A binder for this site on NusG, the transcription termination/antitermination protein from Myxococcia, faces a mixed surface. Aromatic and aliphatic side chains lie among polar groups and loop backbone, and the problem is to cover the greasy parts without stranding polar atoms away from water. Nothing here is measured: every structure and every effect on binding comes from a computer prediction.

Target sequence: MQTGGSASGWIERPEPAWYAVHTRSRHERRAREELQGVGLEVFLPEIWAWSRRRDRRRKYLKALFPGYLFVRTPLLAGSRLSILQARSVVGLVGVGYRPVPVPEQQVESVRLLVEGAPDAGPHPLVGRGSRVQVVDGPLAGVVGVVVEMPRGGRKIVVEVDLLGRAVAATLGAAQVAPFLG

Starting minibinder: EEEEEEEEEERELKQLLEFLEAMQKALIELMRPPFDPRMRRAIKQLLDSIDRAIEEAVEEEEEEEQ

Modelled complex:
């Protein structure tokens, strides 16, 4: 039984490796689902980001590399075809019909980066003295005033009124958004 | 036919460079405030690795033209 796509000059790579996949615009999550559905190991690095629209109270998971994700697979005719048949996939990143493997160290560095990345960070319009509403976590819905923004950008100190007492709460910086009214 | 093969190879090289540039752009945006300073070294190391990959792709193209 013949293996590989040697008719077009590409070379099979039987050792598993990471490959970058170009997805349709804003279809990264769909591409992940489609590729996982056919049994492939997929890594879609995502970070929290604040919406840039006028409604700036929402954060969302954003693809770290818009239009791209990674799959780990031996590059054989079957696995290549499975990747290219996914509806949300445009192609594999490569040159001369040879997908370019992404070094394992680089993929691991990206994984550690997103695992260690802070939440979305403070909302761009939030500073000391700002009125804020908690949008995430056990205090969601509570309104307060920012009294401190410690260096590092991971935490924010908000004074809130709890049961008639002013209490300073230390929250994740991405857990609060501007209070509009 | 040879023009079509050359155009496809140029398109594929452009796709590789676009991917590498997209990675650079995303990593640079992570360094904008607010950011975790502990991530700065890892981001810079990734950016250096990407710069080298871009240089290698361009150098390989120049060698083929000779």

The model cannot place the starting binder on the target with confidence. Each design is built from, and compared with, the best one so far, called the reference. All changes are in the binder.

## Design 1

Would one expect A22T to bind less well than the starting design?

Result: No, far better binding is predicted. With Ala22 in its first helix, the binder has no dependable placement. With Thr22 it settles, and the new side chain rests against target Phe65 and Tyr68. Threonine's extra bulk, including a branching methyl group, probably fills space beside these rings that alanine cannot. This design becomes the reference.

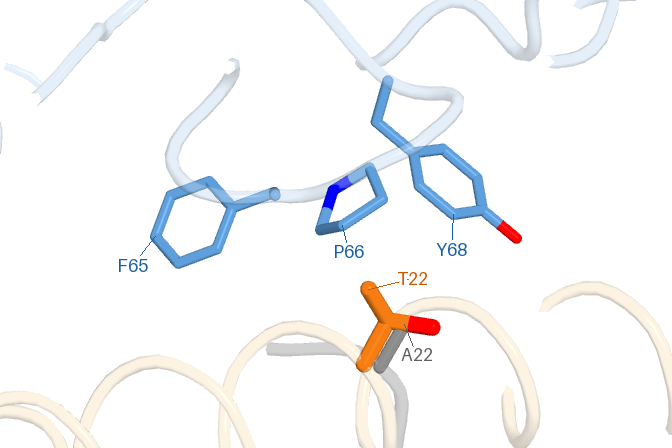
A22T beside target Phe65, Pro66 and Tyr68, with the old side chain gray, the new one orange and the target's residues blue. These views use one predicted model apiece and draw its polar contacts as dashes; some don't hold up in repeat predictions, and the text doesn't count them.

## Design 2

Does L27V hurt predicted binding?

Result: Yes, it suffers badly. Binder Leu27, farther along the first helix, leans on target Phe65, whereas the valine variant cannot be placed reliably. Valine is also hydrophobic, but it is shorter and less suited to a helix, so it may fail to reach the ring or may unsettle the binder. Leu27 stays.

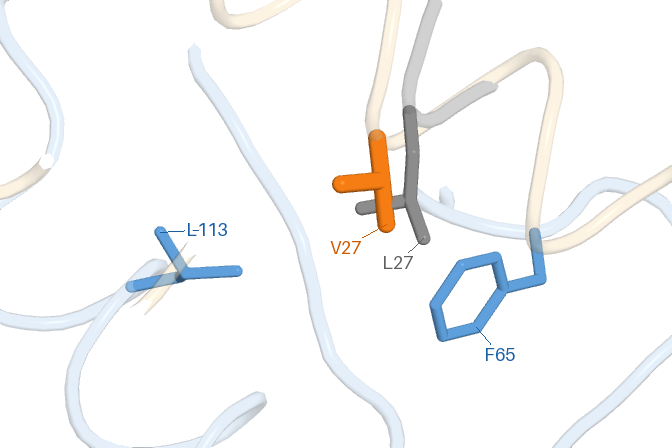
L27V with target Phe65 and Leu113.

## Design 3

What happens to predicted binding with F19Y+M23Y+L27F?

Result: It falls sharply. In the reference, binder Phe19 nestles among target Ala20, Tyr68, Phe70 and Val93, while binder Met23 and Leu27 flank target Phe65. The variant has no convincing docked position. An added hydroxyl may suit the largely nonpolar pocket poorly, and new rings may crowd Phe65, but the changes cannot be judged separately. None is kept.

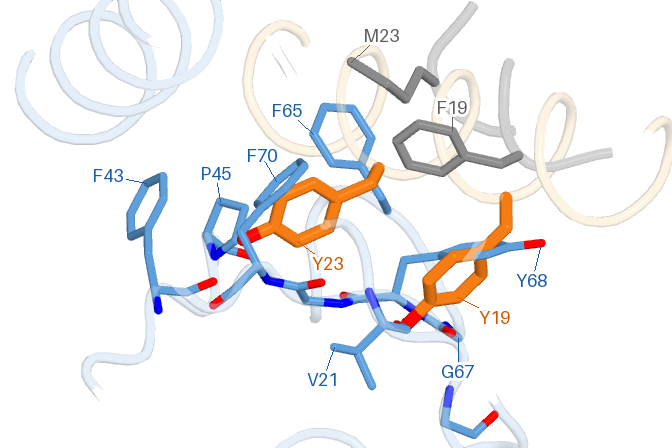
F19Y and M23Y, with the variant laid onto the reference pose, near target residues including Phe65, Tyr68 and Phe70.

## Design 4

Is predicted binding lower or higher after E8D+L30F+M39K?

Result: Lower, although contacts are added. In the first helix, binder Asp8 touches and hydrogen-bonds to target Tyr97, where Glu8 had no steady partner. Binder Phe30 keeps leucine's contact with target Leu113 and also reaches Ile47. In the second helix, Met39 lay against target Leu113 and Gly116; Lys39 leaves Gly116 but stays on Leu113 and hydrogen-bonds to its backbone. Putting a charge beside that greasy residue may cost more than the bond repays, though any of the changes could be responsible. The reference stands.

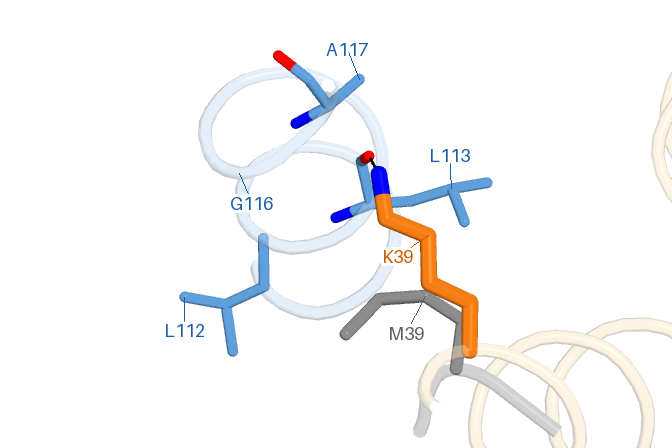
M39K with target Leu112, Leu113, Gly116 and Ala117.

## Design 5

Can E12R+E18V+L30D be made without a predicted loss of binding?

Result: No, binding likely drops. Binder Glu12 hydrogen-bonds to the backbone of target Gly96 and Tyr97; Arg12 still touches both but bonds only to Tyr97. Val18, like Glu18, merely grazes target Tyr68. Asp30 gives up the hold of Leu30 on target Leu113, plausibly because a short, charged side chain is a poor partner for leucine.

The binder also shifts. Its Ile43 and Leu46 leave target Leu113 and Ser109, respectively, while its Arg38, Met39 and Ala42 find new contacts. No single change can be blamed, and all are discarded.

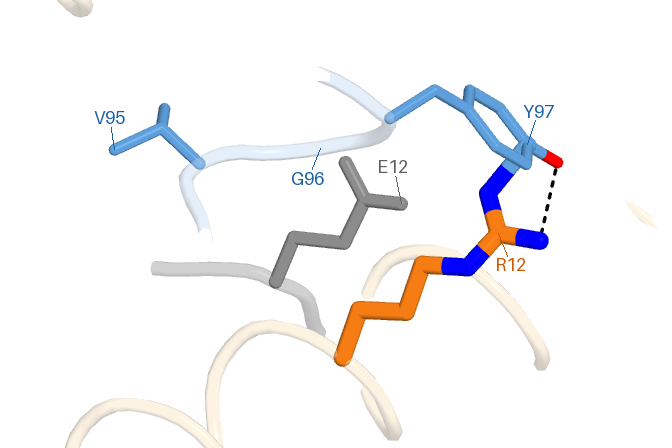
E12R with target Val95, Gly96 and Tyr97.

## Design 6

Would one expect E12Q+F19Y+T22S to bind less well than the reference?

Result: Yes, much weaker binding is expected. The model no longer settles on a binding mode. Binder Gln12 removes a charge beside the target's Gly96–Tyr97 backbone, Tyr19 again adds a hydroxyl to the ring that filled the pocket, and Ser22 lacks threonine's methyl group at the position facing target Phe65 and Tyr68. The last two are plausible culprits, but neither is isolated. The reference is unchanged.

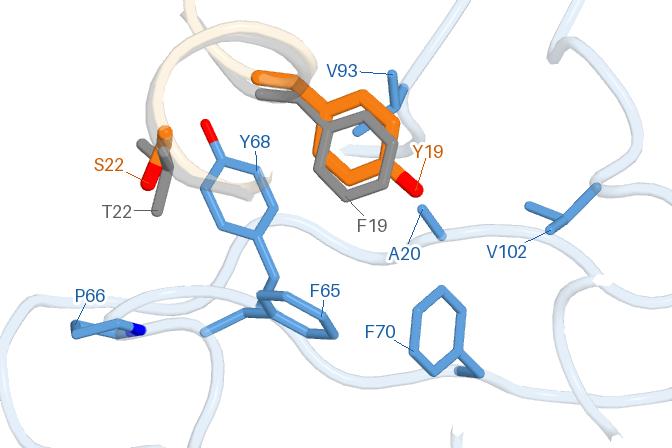
F19Y and T22S with target residues including Ala20, Phe65, Tyr68, Phe70 and Val93.

## Design 7

Does T22M+L27F+L46Q hurt predicted binding?

Result: Yes, severely, and the docked arrangement becomes uncertain. Binder Thr22 and Leu27, both neighbors of target Phe65, give way to larger side chains that may not fit. In the second helix, Leu46 lay across Gln106, Ser109 and Val110 of the target's helix, and glutamine makes that position polar. Since both binder helices are altered, the cause stays open. The changes are dropped.

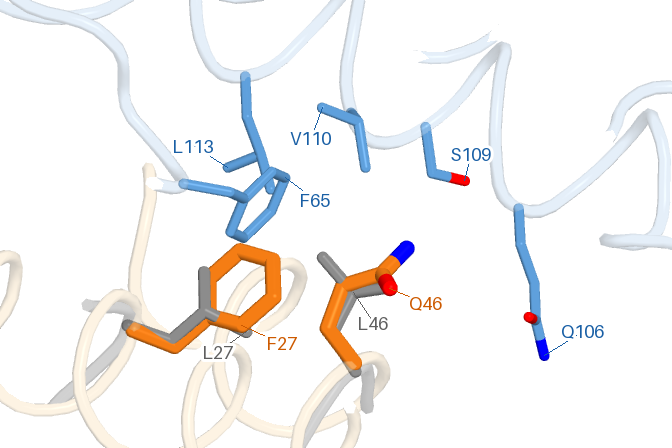
L46Q and L27F with target Phe65, Gln106, Ser109, Val110 and Leu113.

## Design 8

What happens to predicted binding with S49T?

Result: It decreases. Binder Ser49, in the second helix, hydrogen-bonds to target Gln106, but the threonine variant has no trustworthy pose. The hydroxyl is still there, so the branch next to the backbone may be the trouble, restricting the hydroxyl's direction or straining the helix. Ser49 is retained.

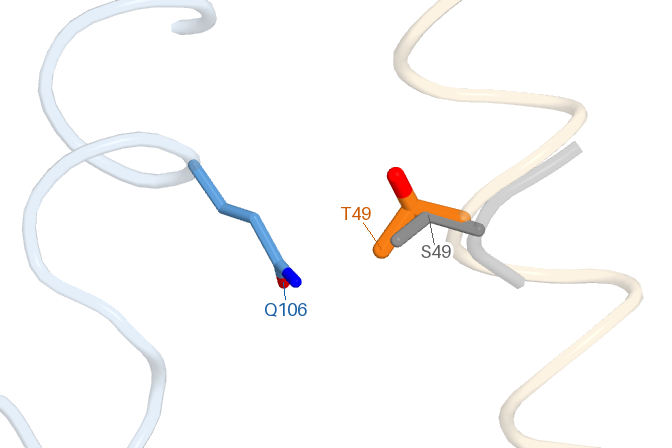
S49T with target Gln106.

## Design 9

Is predicted binding lower or higher after L46M?

Result: Much lower. Binder Leu46 fits against target Gln106, Ser109 and Val110, and with methionine the model loses confidence in the whole placement. This lone change keeps the position nonpolar, which suggests that leucine's compact, forked shape matters as well as its greasiness. The glutamine of design 7 also lacks that shape. Leu46 stays.

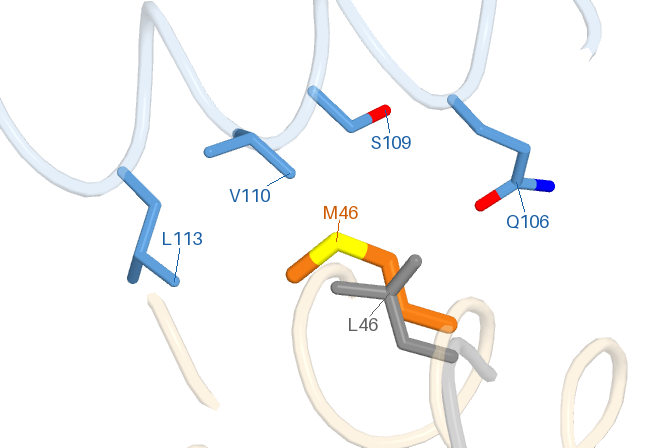
L46M with target Gln106, Ser109, Val110 and Leu113.

## Design 10

Can E18Q be made without a predicted loss of binding?

Result: No, binding is expected to weaken. Binder Glu18 and Gln18 both only brush target Tyr68, so their own contacts do not explain the difference. One helical turn away, binder Thr22 loses touch with target Phe65, hinting at an indirect effect on how the helix sits. Glu18 is kept.

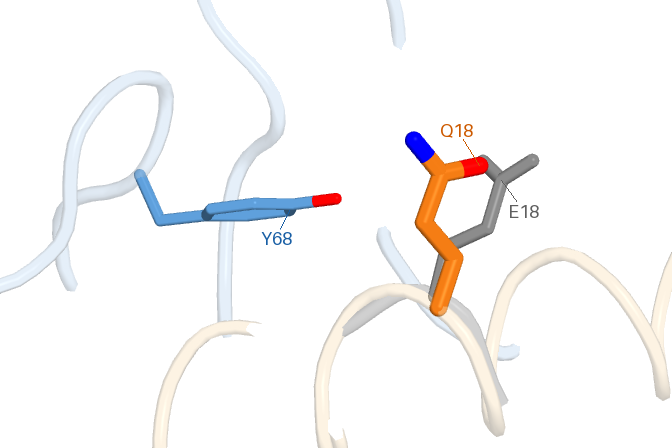
E18Q with target Tyr68.

## Design 11

Would one expect A42I to bind less well than the reference?

Result: No, better binding is expected. Binder Ala42, in the second helix, has no consistent target contact, whereas Ile42 reaches target Ser109. The larger nonpolar side chain probably closes a gap between the helices of binder and target. Binder Pro34 also gains contact with target Arg154, while Glu12 loses its close contact with target Gly96 and its bond to the Tyr97 backbone. This is the new reference.

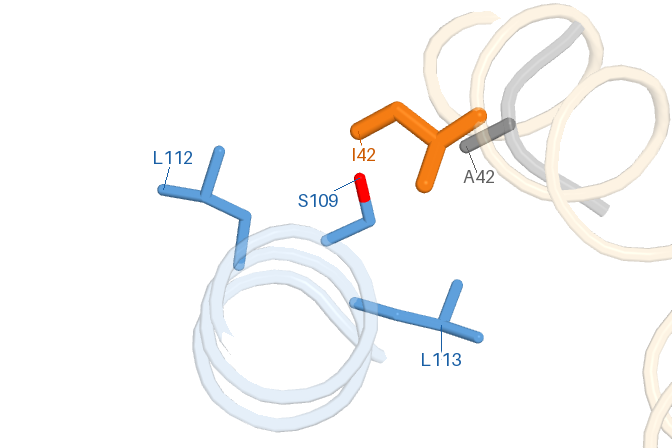
A42I with target Ser109, Leu112 and Leu113.

## Design 12

Does F19S hurt predicted binding?

Result: Yes, greatly. Binder Phe19 fills the hollow formed by target Ala20, Tyr68, Phe70 and Val93, and with Ser19 no reliable complex emerges. Small, polar serine presumably leaves that space empty. This change comes alone, so it directly supports the importance of Phe19, which is retained.

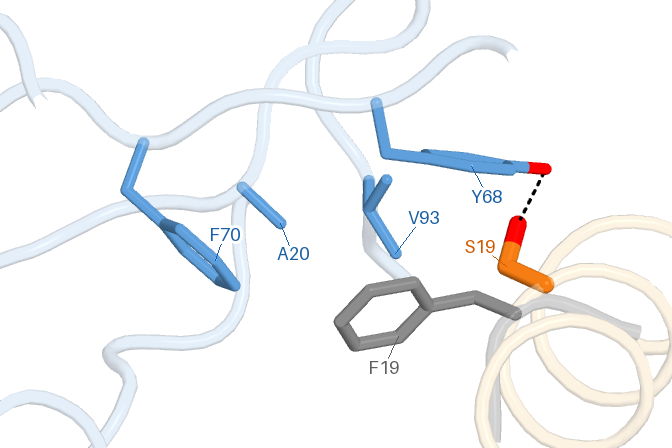
F19S with target Ala20, Tyr68, Phe70 and Val93.

## Design 13

What happens to predicted binding with L16H+K25G+P33M?

Result: It increases. In the first helix, binder Leu16 touched target Val95, and the flat ring of His16 also reaches Val93 and Val100. Neither Lys25 nor Gly25 engages the target steadily. In the binder's connecting loop, Pro33 only skimmed target Gly152, while the longer, flexible Met33 meets Ile47 and Pro118.

Binder Phe35 now lies against the target's Gly116–Pro118 stretch. In exchange, binder Leu27, Leu30 and Pro34 lose contact with target Phe65, Leu113 and Gly121, respectively. A better seated loop may explain the gain, but the credit belongs to the set, which is carried forward whole.

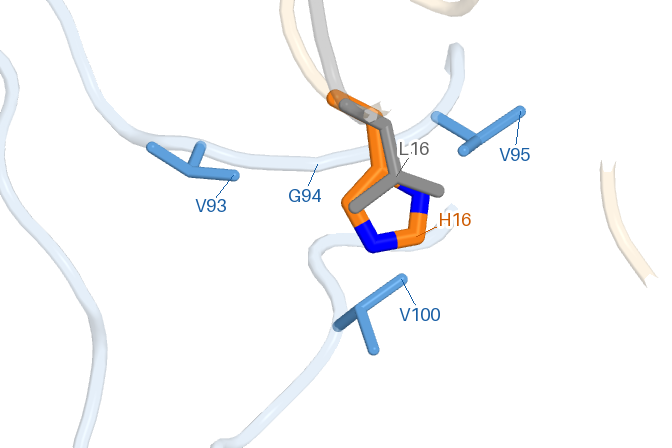
L16H with target Val93, Gly94, Val95 and Val100.

## Design 14

Is predicted binding lower or higher after A26G+F35Y+S49Q?

Result: Higher. In the first helix, binder Ala26 sat against target Leu64 and Phe65, which Gly26 scarcely reaches. In the loop, Tyr35 keeps phenylalanine's contacts with target Ala117 and Pro118, trades Gly116 for Leu113, and hydrogen-bonds to the Leu113 backbone. Its hydroxyl thus appears to have a useful partner.

Binder Gln49 preserves serine's hydrogen bond to target Gln106, without the branch near the backbone that threonine brought. Binder Leu30 also regains target Leu113. The individual contributions are unknown, and all three changes enter the reference.

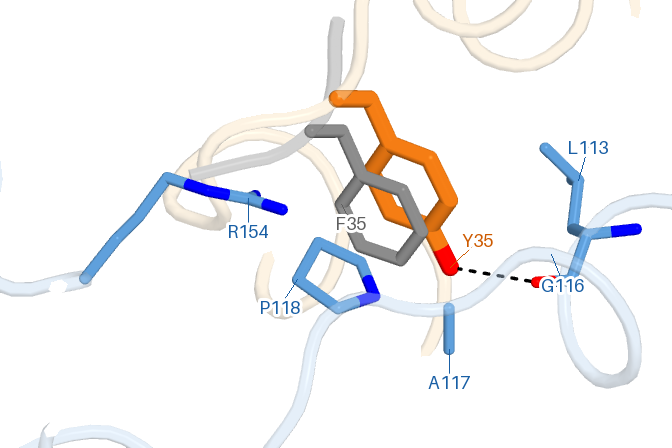
F35Y with target Leu113, Gly116, Ala117, Pro118 and Arg154.

## Design 15

Can E5Y+F19E+L30M be made without a predicted loss of binding?

Result: No, a large drop is likely, and the binder docks differently. Binder position 5 has no lasting contact as either glutamate or tyrosine. Glu19 abandons the pocket that Phe19 filled. Leu30 lay among target Ile47, Leu64 and Leu113, but Met30 ends up by Phe65, Gln106 and Val110. The cost of burying a charge at position 19 is a likely cause, consistent with the other substitutions there, though it is not isolated. The reference stands.

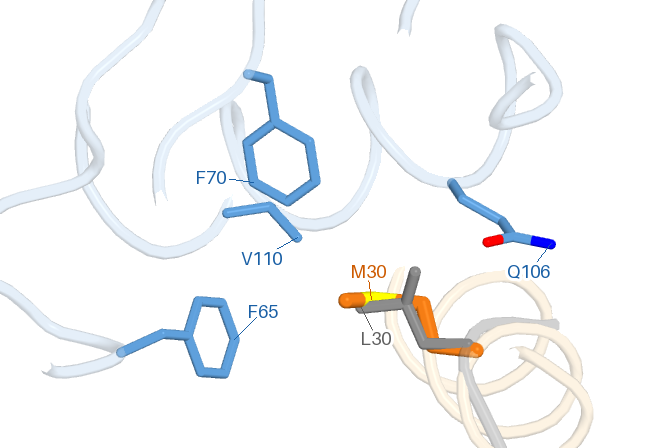
L30M, with the reference binder laid onto the variant's pose, near target Phe65, Phe70, Gln106 and Val110.

## Design 16

Would one expect E12S to bind less well than the reference?

Result: No, comparable binding is expected. In the current reference, binder Glu12 hydrogen-bonds to the backbone of target Gly96 and Tyr97. Ser12 bonds to the backbone of Gly94 and Gly96 instead, and binder Glu8 loses a contact with Tyr97. The target loop seems to offer alternative partners for a polar side chain. With no clear gain, Glu12 stays.

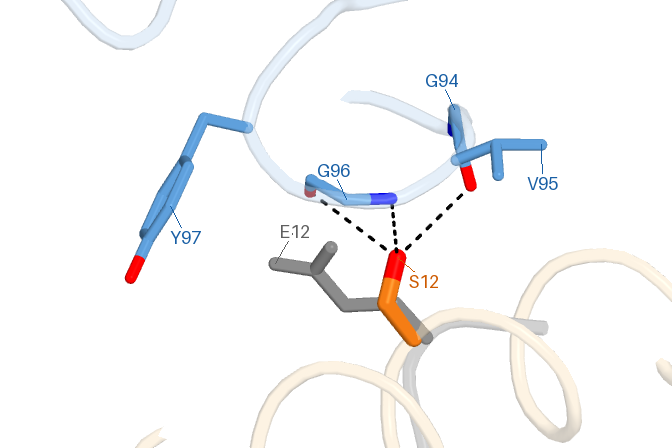
E12S with target Gly94, Val95, Gly96 and Tyr97.

## What this target wants

The best overall is design 14, which carries A22T+A42I+L16H+K25G+P33M+A26G+F35Y+S49Q. It has a confidently modelled interface and is predicted to bind far better than the start.

Final sequence: EEEEEEEEEERELKQHLEFLETMQGGLIELMRMPYDPRMRRIIKQLLDQIDRAIEEAVEEEEEEEQ

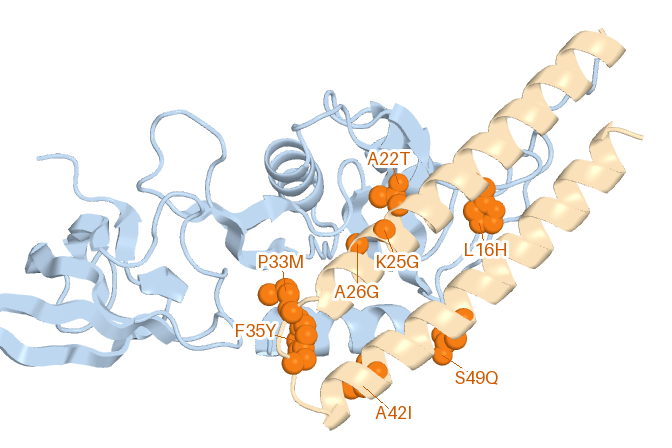
The whole final complex, with the target pale blue, the binder pale orange and the side chains that differ from the start as orange spheres.

On the binder's first helix, the predictions favor Phe19 in the pocket of target Ala20, Tyr68, Phe70 and Val93, with compact Thr22 against Phe65 and Tyr68. Binder Met23 and Leu27 add nonpolar cover for target Phe65, and Leu30 bridges target Ile47, Leu64 and Leu113. Binder His16 meets target Val93 and Val95, while either glutamate or serine serves at position 12 to bond to the loop backbone.

In the binder's loop, Met33, Pro34 and Tyr35 gather around target Pro118, with Pro34 bonding through its backbone to Arg154 and Tyr35 to the backbone of Leu113. Support for His16, Met33 and Tyr35 comes only from combined changes.

On the second helix, the predictions favor nonpolar Met39, Ile42 and Ile43 around target Leu113, leucine at position 46 against Gln106 and Ser109, and serine or glutamine at position 49 to hydrogen-bond with Gln106.

They argue against small or polar replacements for binder Phe19, and against the seemingly mild L27V, L46M, S49T and E18Q. Charges at binder positions 30 and 39 are also suspect, though they appear only in combinations. Throughout, the predictions favor a close match of shape over added contacts alone.